Target, acylphosphatase: MNKRIEAIIHGRVQGVAFRYYTDKQARLLGLCGWVANRPDGTVRVVAEGPEPNLRKFAEWLHQGPPAARVDFVDLNWLDATGEFRDFTIRG

Starting antibody Fv: VH: QVQLVQSGAEVKKPGASVKVSCKAFGYTFTDFVMHWVRQAPGQGLEWVGWIFPISGFTKYAQKFQGRVTMTRDTSISTAYMELSRLRSDDTAVYYCARNLEDLRYTGMAVWGQGTMVTVSS VL: DIQMTQSPSSVSASVGDRVTIACRASQDISDFLNWYQQRPGKAPQLLIYAADTLQSGVPSRFSGSGSGTDFTLTINSLQPEDFATYYCQQSYNHPFTFGGGTKLEIK

A model of the two together, with the target as the first chain:
Amino acid sequence: MNKRIEAIIHGRVQGVAFRYYTDKQARLLGLCGWVANRPDGTVRVVAEGPEPNLRKFAEWLHQGPPAARVDFVDLNWLDATGEFRDFTIRG
Amino acid sequence: QVQLVQSGAEVKKPGASVKVSCKAFGYTFTDFVMHWVRQAPGQGLEWVGWIFPISGFTKYAQKFQGRVTMTRDTSISTAYMELSRLRSDDTAVYYCARNLEDLRYTGMAVWGQGTMVTVSS
Amino acid sequence: DIQMTQSPSSVSASVGDRVTIACRASQDISDFLNWYQQRPGKAPQLLIYAADTLQSGVPSRFSGSGSGTDFTLTINSLQPEDFATYYCQQSYNHPFTFGGGTKLEIK
């Protein structure tokens, strides 16, 4: 069953290729959605797909790419909307 | 050891505001999300919101949006919750609670002693 | 909001009994379910998180099970200090809602 996560990632998470690696992880796991930098220094992620794949993705988000320091992930689970066809990098 | 100590009981009239403090001891205050939860007399628990001390990032339950403000002062390891335009049904014990140490989970592992806020005319 | 329903609302039992408390979520919350104990006049204390993971320092007579919408807290060999109200809470999405509580009375 498809689910949705919405995450806000806090820490030293911008300027460390976070969006690039998030996109690669999402595509590897067959997830749709987007990732973006926010003006407040956070990274925001929206992803939809099978719950097992989303759990693996969420676990990766807590680690981030090698250069990142992830201090906190505000993770919220929802029912999938089905609105996405691809995973994209925004902002 | 790890402890959260809250400010004392408050009695307020309808329309007033209250600000409850929560001072952290025995751990690095900025490492963990701080939740706020309330409990009306004889009733269950209700999540009010949370704050992440480093960034000051907050999330509030929708029913409190616009009336609650959560802040912190990292220099004294203290979190605050302010509730405005008080009503009699805001009478409750207000708790601060620190999240679990494992960032992958959400759970209120360490609780303050509670602050009774009474709103009466 | 996700509604959490506990049953029973109260239960009386004797020391040594096995007690089971149920919690049902209004939607699938996977295993994102916590249990808390609140003794009279005290703050709540975390017992179990992630449906079945026992918090450090909690006696092994407490256990949790379930996934999806139906969850259970079990107390094996009830002790006098277990007189308290028990709350479930979903940690799946905001707001992190609690069940209405189950008051456990020791005969």

The site spans a set of β-strands and an adjoining helix. Heavy-chain loops cover target H10, D71, F72 and D74 on the strands and reach E59 and H62 on the helix. Light-chain loops meet target N76 and W77 and a charged cluster of K3, E51 and R55. Numbering runs sequentially along each chain, without an antibody scheme.

Every structure and binding effect described here is computed, not measured. Each variant is made from, and compared with, the best design so far, called the template.

## Heavy-chain K59V

The replacement is K to V at heavy-chain position 59, in CDR-H2, where the lysine forms a salt bridge with target D74. With valine in place, the binder is predicted to bind more loosely. No reliable pose emerges, but a short, neutral side chain cannot pair with the aspartate, which is the likely cost. K59 stays.

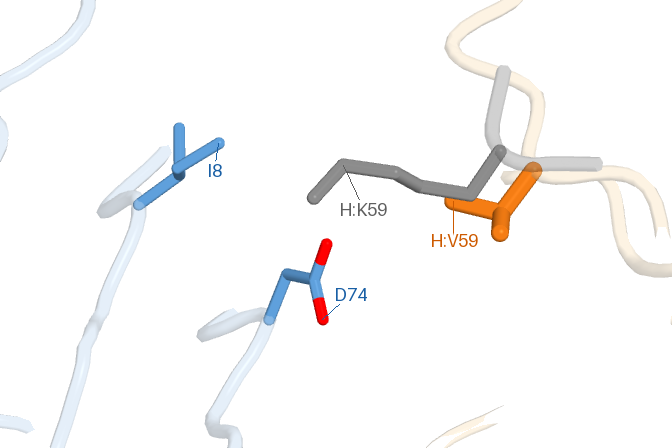
Heavy-chain K to V at position 59 near target I8 and D74, with the old side chain gray, the new one orange and target residues blue. Here and below, any dashes link polar atoms that lie close in one sampled model; the text counts only contacts that most of the models share.

## Light-chain H94T

H to T at light-chain position 94 alters a CDR-L3 residue whose backbone hydrogen-bonds to target N76. In the model, this variant binds better, and it becomes the template. Threonine keeps the backbone bond and adds a side-chain hydrogen bond to N76, a plausible source of the gain. Elsewhere, heavy-chain F57 loses contact with target I8 and D74.

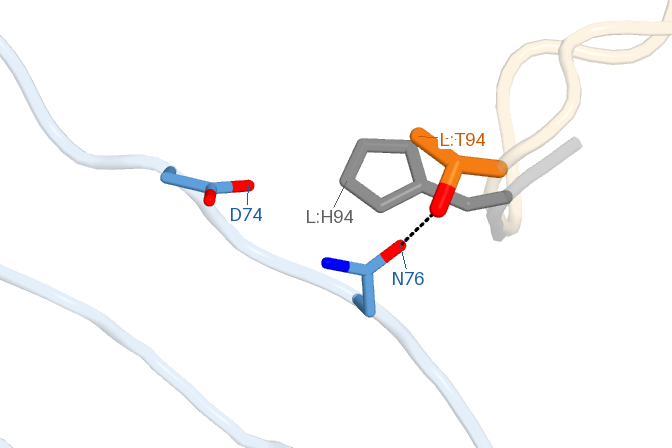
Light-chain H to T at position 94, with target D74 and N76.

## Light-chain T94Y

T to Y at light-chain position 94 exchanges the threonine bonded to target N76 for an aromatic residue. The variant is predicted to be a far weaker binder than the template, and its pose is uncertain. Tyrosine also has a hydroxyl, but probably holds it too far out, on a ring too bulky for this spot. T94 stays.

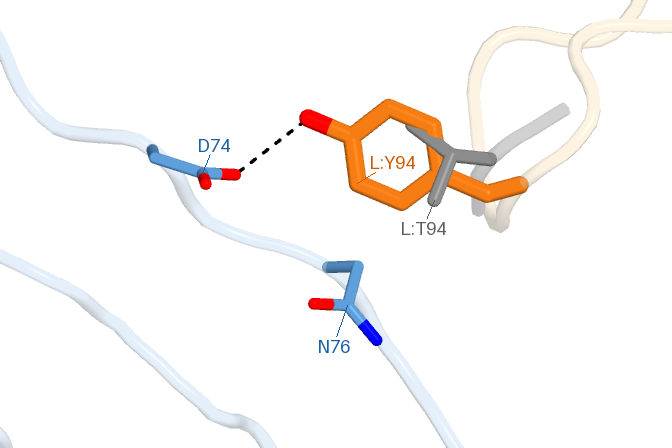
Light-chain T to Y at position 94, with target D74 and N76.

## Heavy-chain R104N

R to N at heavy-chain position 104, in CDR-H3, replaces the salt-bridge partner of target E59. Grafting it onto the template greatly loosens the predicted grip, so R104 stays. The variant cannot be placed with confidence. Asparagine presumably lacks both the charge and the reach to engage the helix.

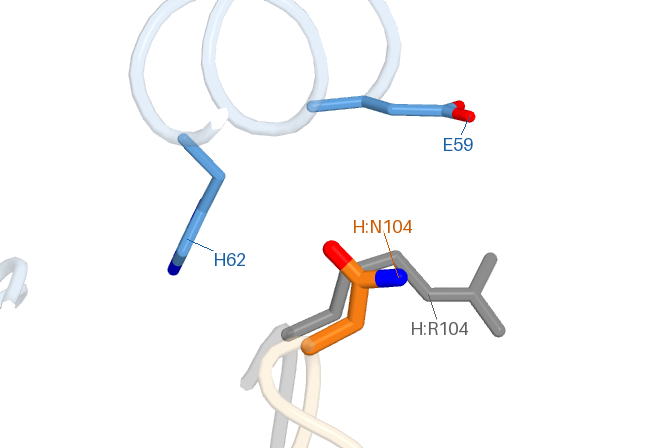
Heavy-chain R to N at position 104, with target E59 and H62.

## Light-chain F32Y

F to Y at light-chain position 32 adds a hydroxyl to a CDR-L1 ring that rests against target R55 and W77. Computed binding is about equal to that of the template, which keeps F32. Tyrosine retains the W77 contact, suggesting that either ring serves. The R55 contact and the bridge from heavy-chain R104 to target E59 both drop out, without evident cost.

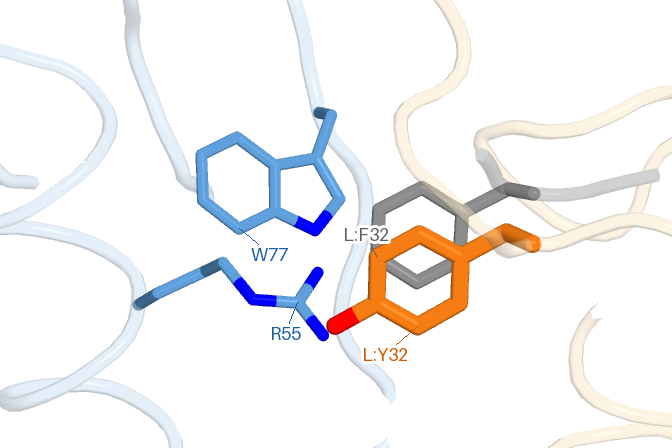
Light-chain F to Y at position 32, with target R55 and W77.

## Light-chain N93E

N to E at light-chain position 93 puts a charge on a CDR-L3 residue lying against target N76. The binder bearing it falls far short of the template in predicted binding, and N93 stays. Without a dependable pose the cause is open, though a longer, charged side chain may fit poorly so close to the strand.

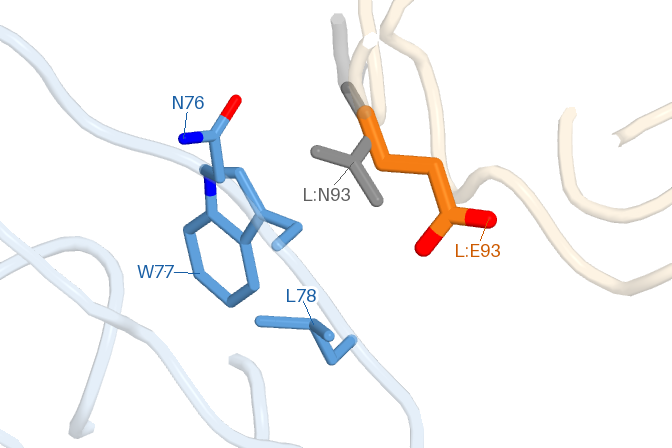
Light-chain N to E at position 93, with target N76, W77 and L78.

## Light-chain Y92E

Y to E at light-chain position 92 changes a residue that both packs against target W77 and shares a backbone-to-backbone hydrogen bond with it. Once glutamate is introduced, the binder is expected to bind more loosely. Its pose is unresolved. Glutamate could make the same backbone bond, so the missing ring is the likelier cause. Y92 stays.

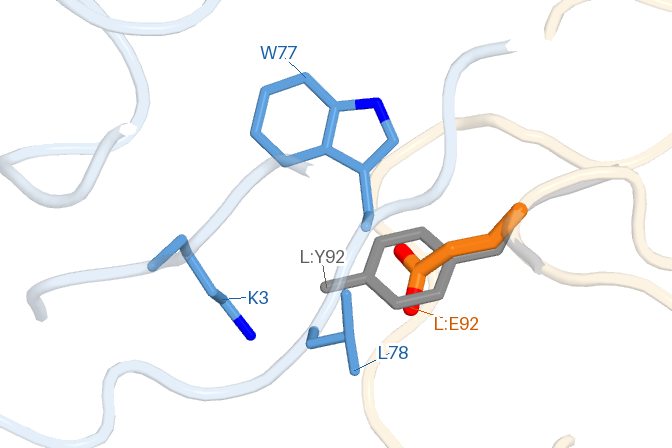
Light-chain Y to E at position 92, laid onto the template's pose, with target K3, W77 and L78.

## Heavy-chain Y105R

Y to R at heavy-chain position 105 alters a CDR-H3 residue with no consistent target contact. With arginine there, modelled binding is much worse, and Y105 stays. No clear pose results, and the contacts do not explain the loss. The tyrosine may support the loop's shape, or arginine may be repelled by target R55.

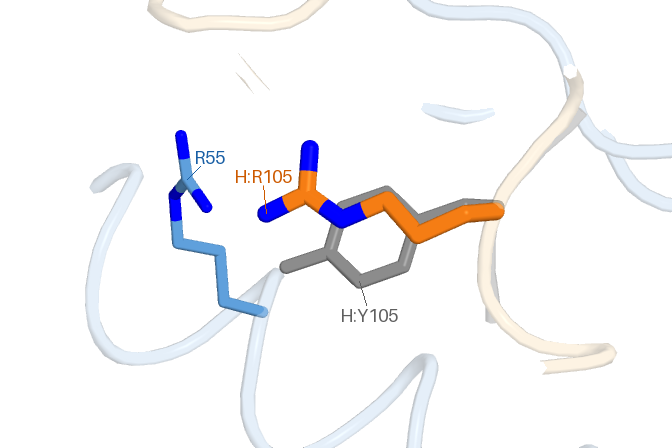
Heavy-chain Y to R at position 105, with target R55.

## Heavy-chain V33W

V to W at heavy-chain position 33 enlarges a CDR-H1 side chain that touches target F72. This variant is predicted to be a much weaker binder than the template and has no trustworthy pose. The indole probably crowds a space where heavy-chain W50 and F52 also meet that ring. V33 stays.

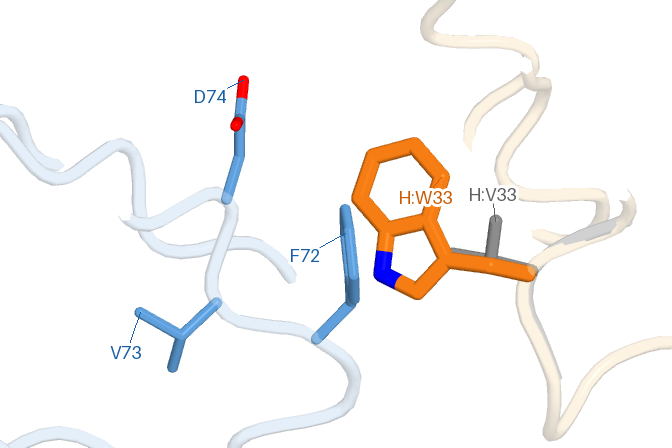
Heavy-chain V to W at position 33, laid onto the template's pose, with target F72, V73 and D74.

## Heavy-chain F52N

F to N at heavy-chain position 52 replaces a CDR-H2 ring lying over target D71 and F72. The replacement sharply weakens the template's computed hold, so F52 stays. The new arrangement is uncertain, but a small polar amide is unlikely to supply the nonpolar surface that covers target F72.

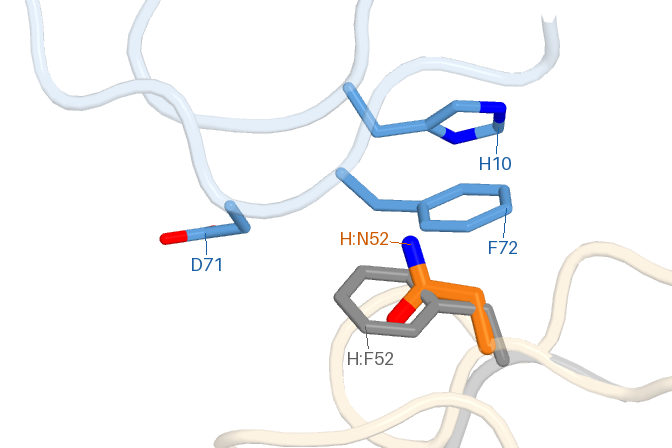
Heavy-chain F to N at position 52, with target H10, D71 and F72.

## Light-chain D28I

D to I at light-chain position 28 removes a CDR-L1 charge that pairs with target K3 but also sits near the like-charged target E51. Predicted binding is far worse than the template's, with no settled pose. The attraction to K3 apparently outweighs any repulsion from E51, and isoleucine offers little to either. D28 stays.

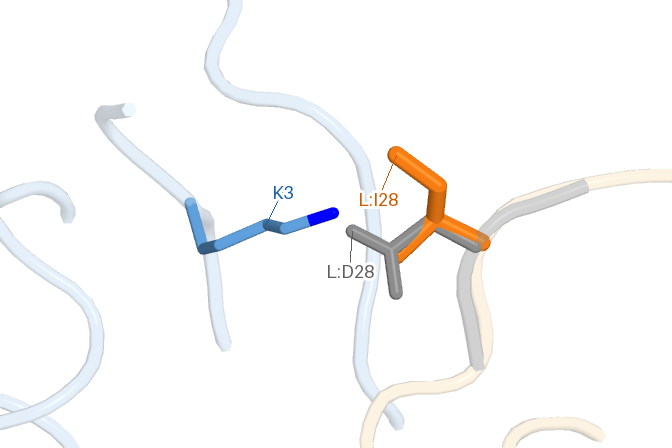
Light-chain D to I at position 28, laid onto the template's pose, with target K3.

## Light-chain S30R

S to R at light-chain position 30 replaces a CDR-L1 serine that hydrogen-bonds to target E51 and R55. The resulting binder is predicted to underperform the template by a wide margin, and S30 stays. No reliable pose is found. Arginine could in principle pair with E51, but probably brings too much bulk and positive charge near target K3 and R55.

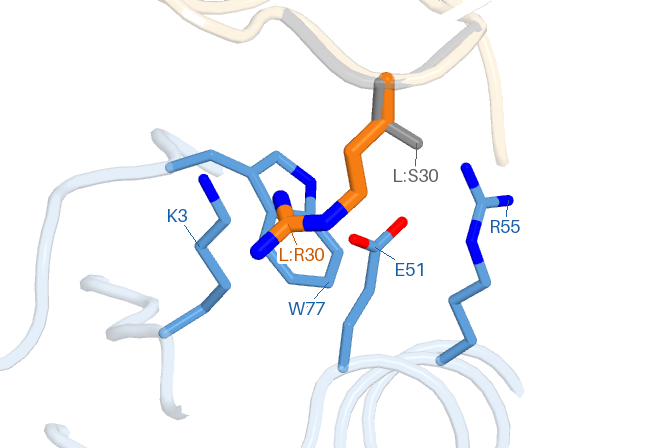
Light-chain S to R at position 30, laid onto the template's pose, with target K3, E51, R55 and W77.

## Heavy-chain I54K

I to K at heavy-chain position 54 adds a charge to a CDR-H2 residue that makes no lasting target contact. With lysine installed, the binder is predicted to bind far more tightly, and this variant becomes the template.

K54 lies against target D71 and forms a salt bridge with it, while heavy-chain F57 gains contact with target F72 and D74. The new ion pair likely drives the improvement, despite the positive charge of target R69 nearby.

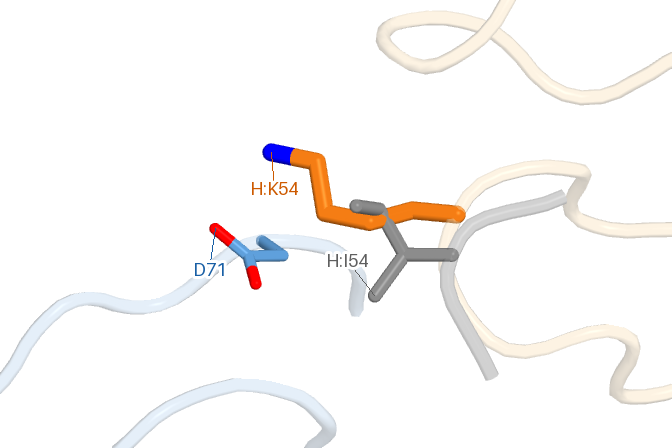
Heavy-chain I to K at position 54, with target D71.

## Light-chain S30Y

S to Y at light-chain position 30 offers target E51 and R55 a phenol in place of the serine hydroxyl bonded to them. In the model, the variant binds much worse, so S30 stays.

Tyrosine touches E51 but makes neither hydrogen bond. Light-chain D28 loses its bridge to target K3, and target W77 loses its contact with light-chain F32 and its backbone bond with light-chain Y92. New contacts from heavy-chain F52, F57 and K59 to target H10, I8 and N76, respectively, do not compensate. Together with the arginine result, this suggests that position 30 has room only for a small residue.

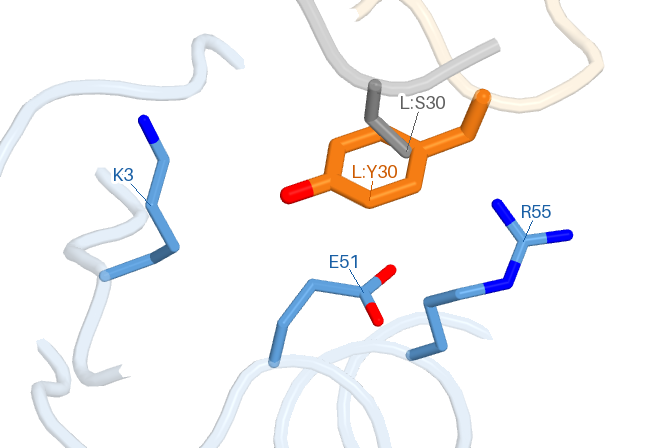
Light-chain S to Y at position 30, with target K3, E51 and R55.

## Heavy-chain L103K

L to K at heavy-chain position 103 changes a CDR-H3 residue whose backbone hydrogen-bonds to target H62. The variant is essentially no different from the template in predicted binding, and L103 stays. Lysine makes the same bond, which probably explains the tolerance: a main-chain contact asks little of the side chain.

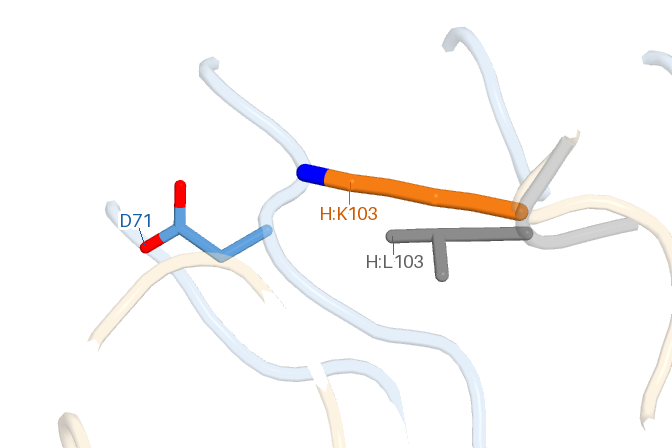
Heavy-chain L to K at position 103, with target D71.

## Heavy-chain V33L

V to L at heavy-chain position 33 adds one carbon to the side chain touching target F72. Grafting it onto the template leaves the computed grip about unchanged, and V33 stays. Leucine still meets F72, although heavy-chain F57 loses contact with target F72 and D74. The position seems to accept a modest aliphatic enlargement, but not the bulk of tryptophan.

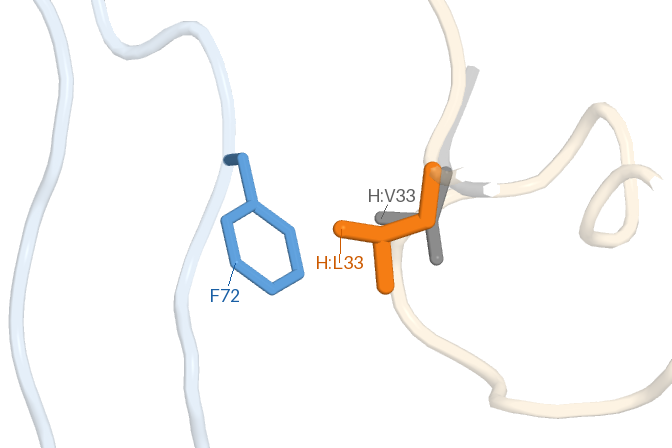
Heavy-chain V to L at position 33, with target F72.

## Heavy-chain S55K

S to K at heavy-chain position 55 lengthens a CDR-H2 residue that only grazes target H10. Predicted binding is better than that of the template, and the variant takes its place.

The lysine itself merely brushes target G11. Heavy-chain F57 trades target F72 and D74 for D40 and T42, and light-chain T94 loses its side-chain bond to target N76. The contacts give no clear explanation, though a shift of the loop or longer-range attraction to the target's acidic residues may contribute.

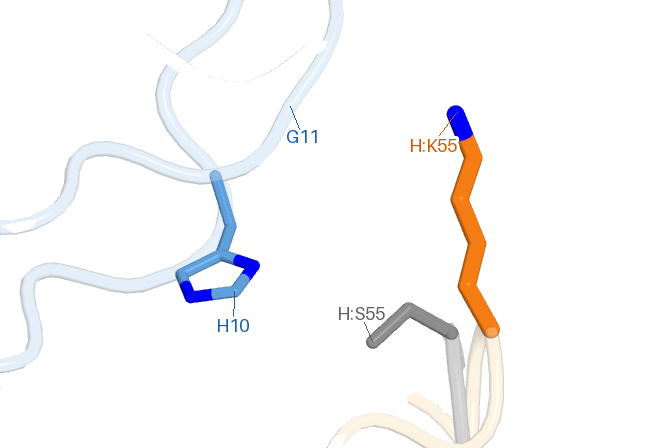
Heavy-chain S to K at position 55, with target H10 and G11.

## Heavy-chain F57Y

F to Y at heavy-chain position 57 adds a hydroxyl to the CDR-H2 ring now resting on target H10, D40 and T42. The binder bearing it underperforms the template in predicted binding, so F57 stays. Tyrosine keeps the H10 and T42 contacts and exchanges packing against D40 for a hydrogen bond to its backbone. That bond may not repay the cost of stripping water from the hydroxyl.

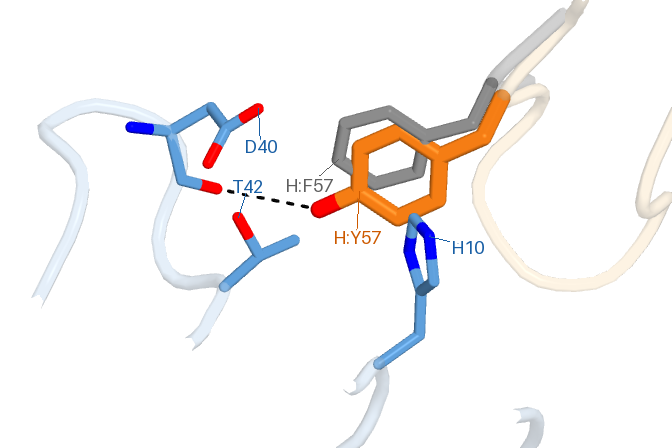
Heavy-chain F to Y at position 57, with target H10, D40 and T42.

## The resulting design

The best design carries H to T at light-chain position 94, I to K at heavy-chain position 54 and S to K at heavy-chain position 55. It is predicted to bind far better than the starting Fv, and its interface is modelled with confidence.

Its sequence: VH: QVQLVQSGAEVKKPGASVKVSCKAFGYTFTDFVMHWVRQAPGQGLEWVGWIFPKKGFTKYAQKFQGRVTMTRDTSISTAYMELSRLRSDDTAVYYCARNLEDLRYTGMAVWGQGTMVTVSS VL: DIQMTQSPSSVSASVGDRVTIACRASQDISDFLNWYQQRPGKAPQLLIYAADTLQSGVPSRFSGSGSGTDFTLTINSLQPEDFATYYCQQSYNTPFTFGGGTKLEIK

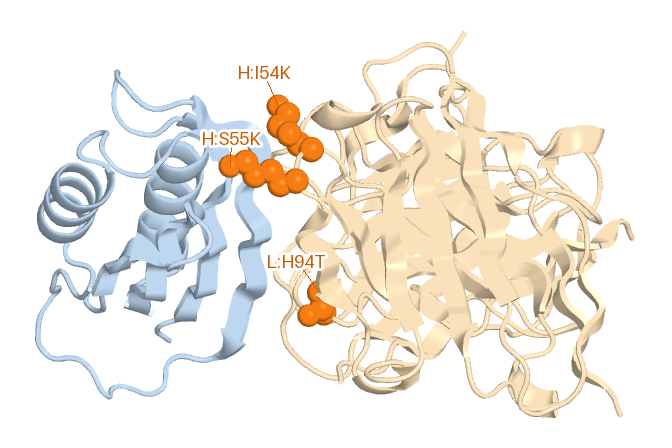
The whole final complex, with the target pale blue, the binder pale orange and the side chains that differ from the start as orange spheres.

On the heavy-chain side, the predictions favor a nonpolar patch bordered by positive charge. Target F72 is covered by a modest aliphatic residue at position 33, valine or leucine, together with aromatic F52 and W50, the latter untested. Heavy-chain K54, K59 and R104 pair with target D71, D74 and E59, respectively. Heavy-chain K55 and Y105 are preferred despite little direct contact, and phenylalanine is preferred to tyrosine at position 57.

On the light-chain side, they favor a close, largely polar fit. Acidic D28 and the untested D31 face target K3 and R55, while small S30 bonds to target E51 and R55. Aromatic rings at light-chain positions 32 and 92 meet target W77, and compact, neutral N93 and T94 lie along target N76.

The predictions argue against bulky side chains at heavy-chain position 33 and light-chain positions 30 and 94, and against glutamate at light-chain positions 92 and 93. They also disfavor neutralizing the binder's salt-bridging residues or trading heavy-chain F52 or Y105 for a polar or charged side chain without a ring.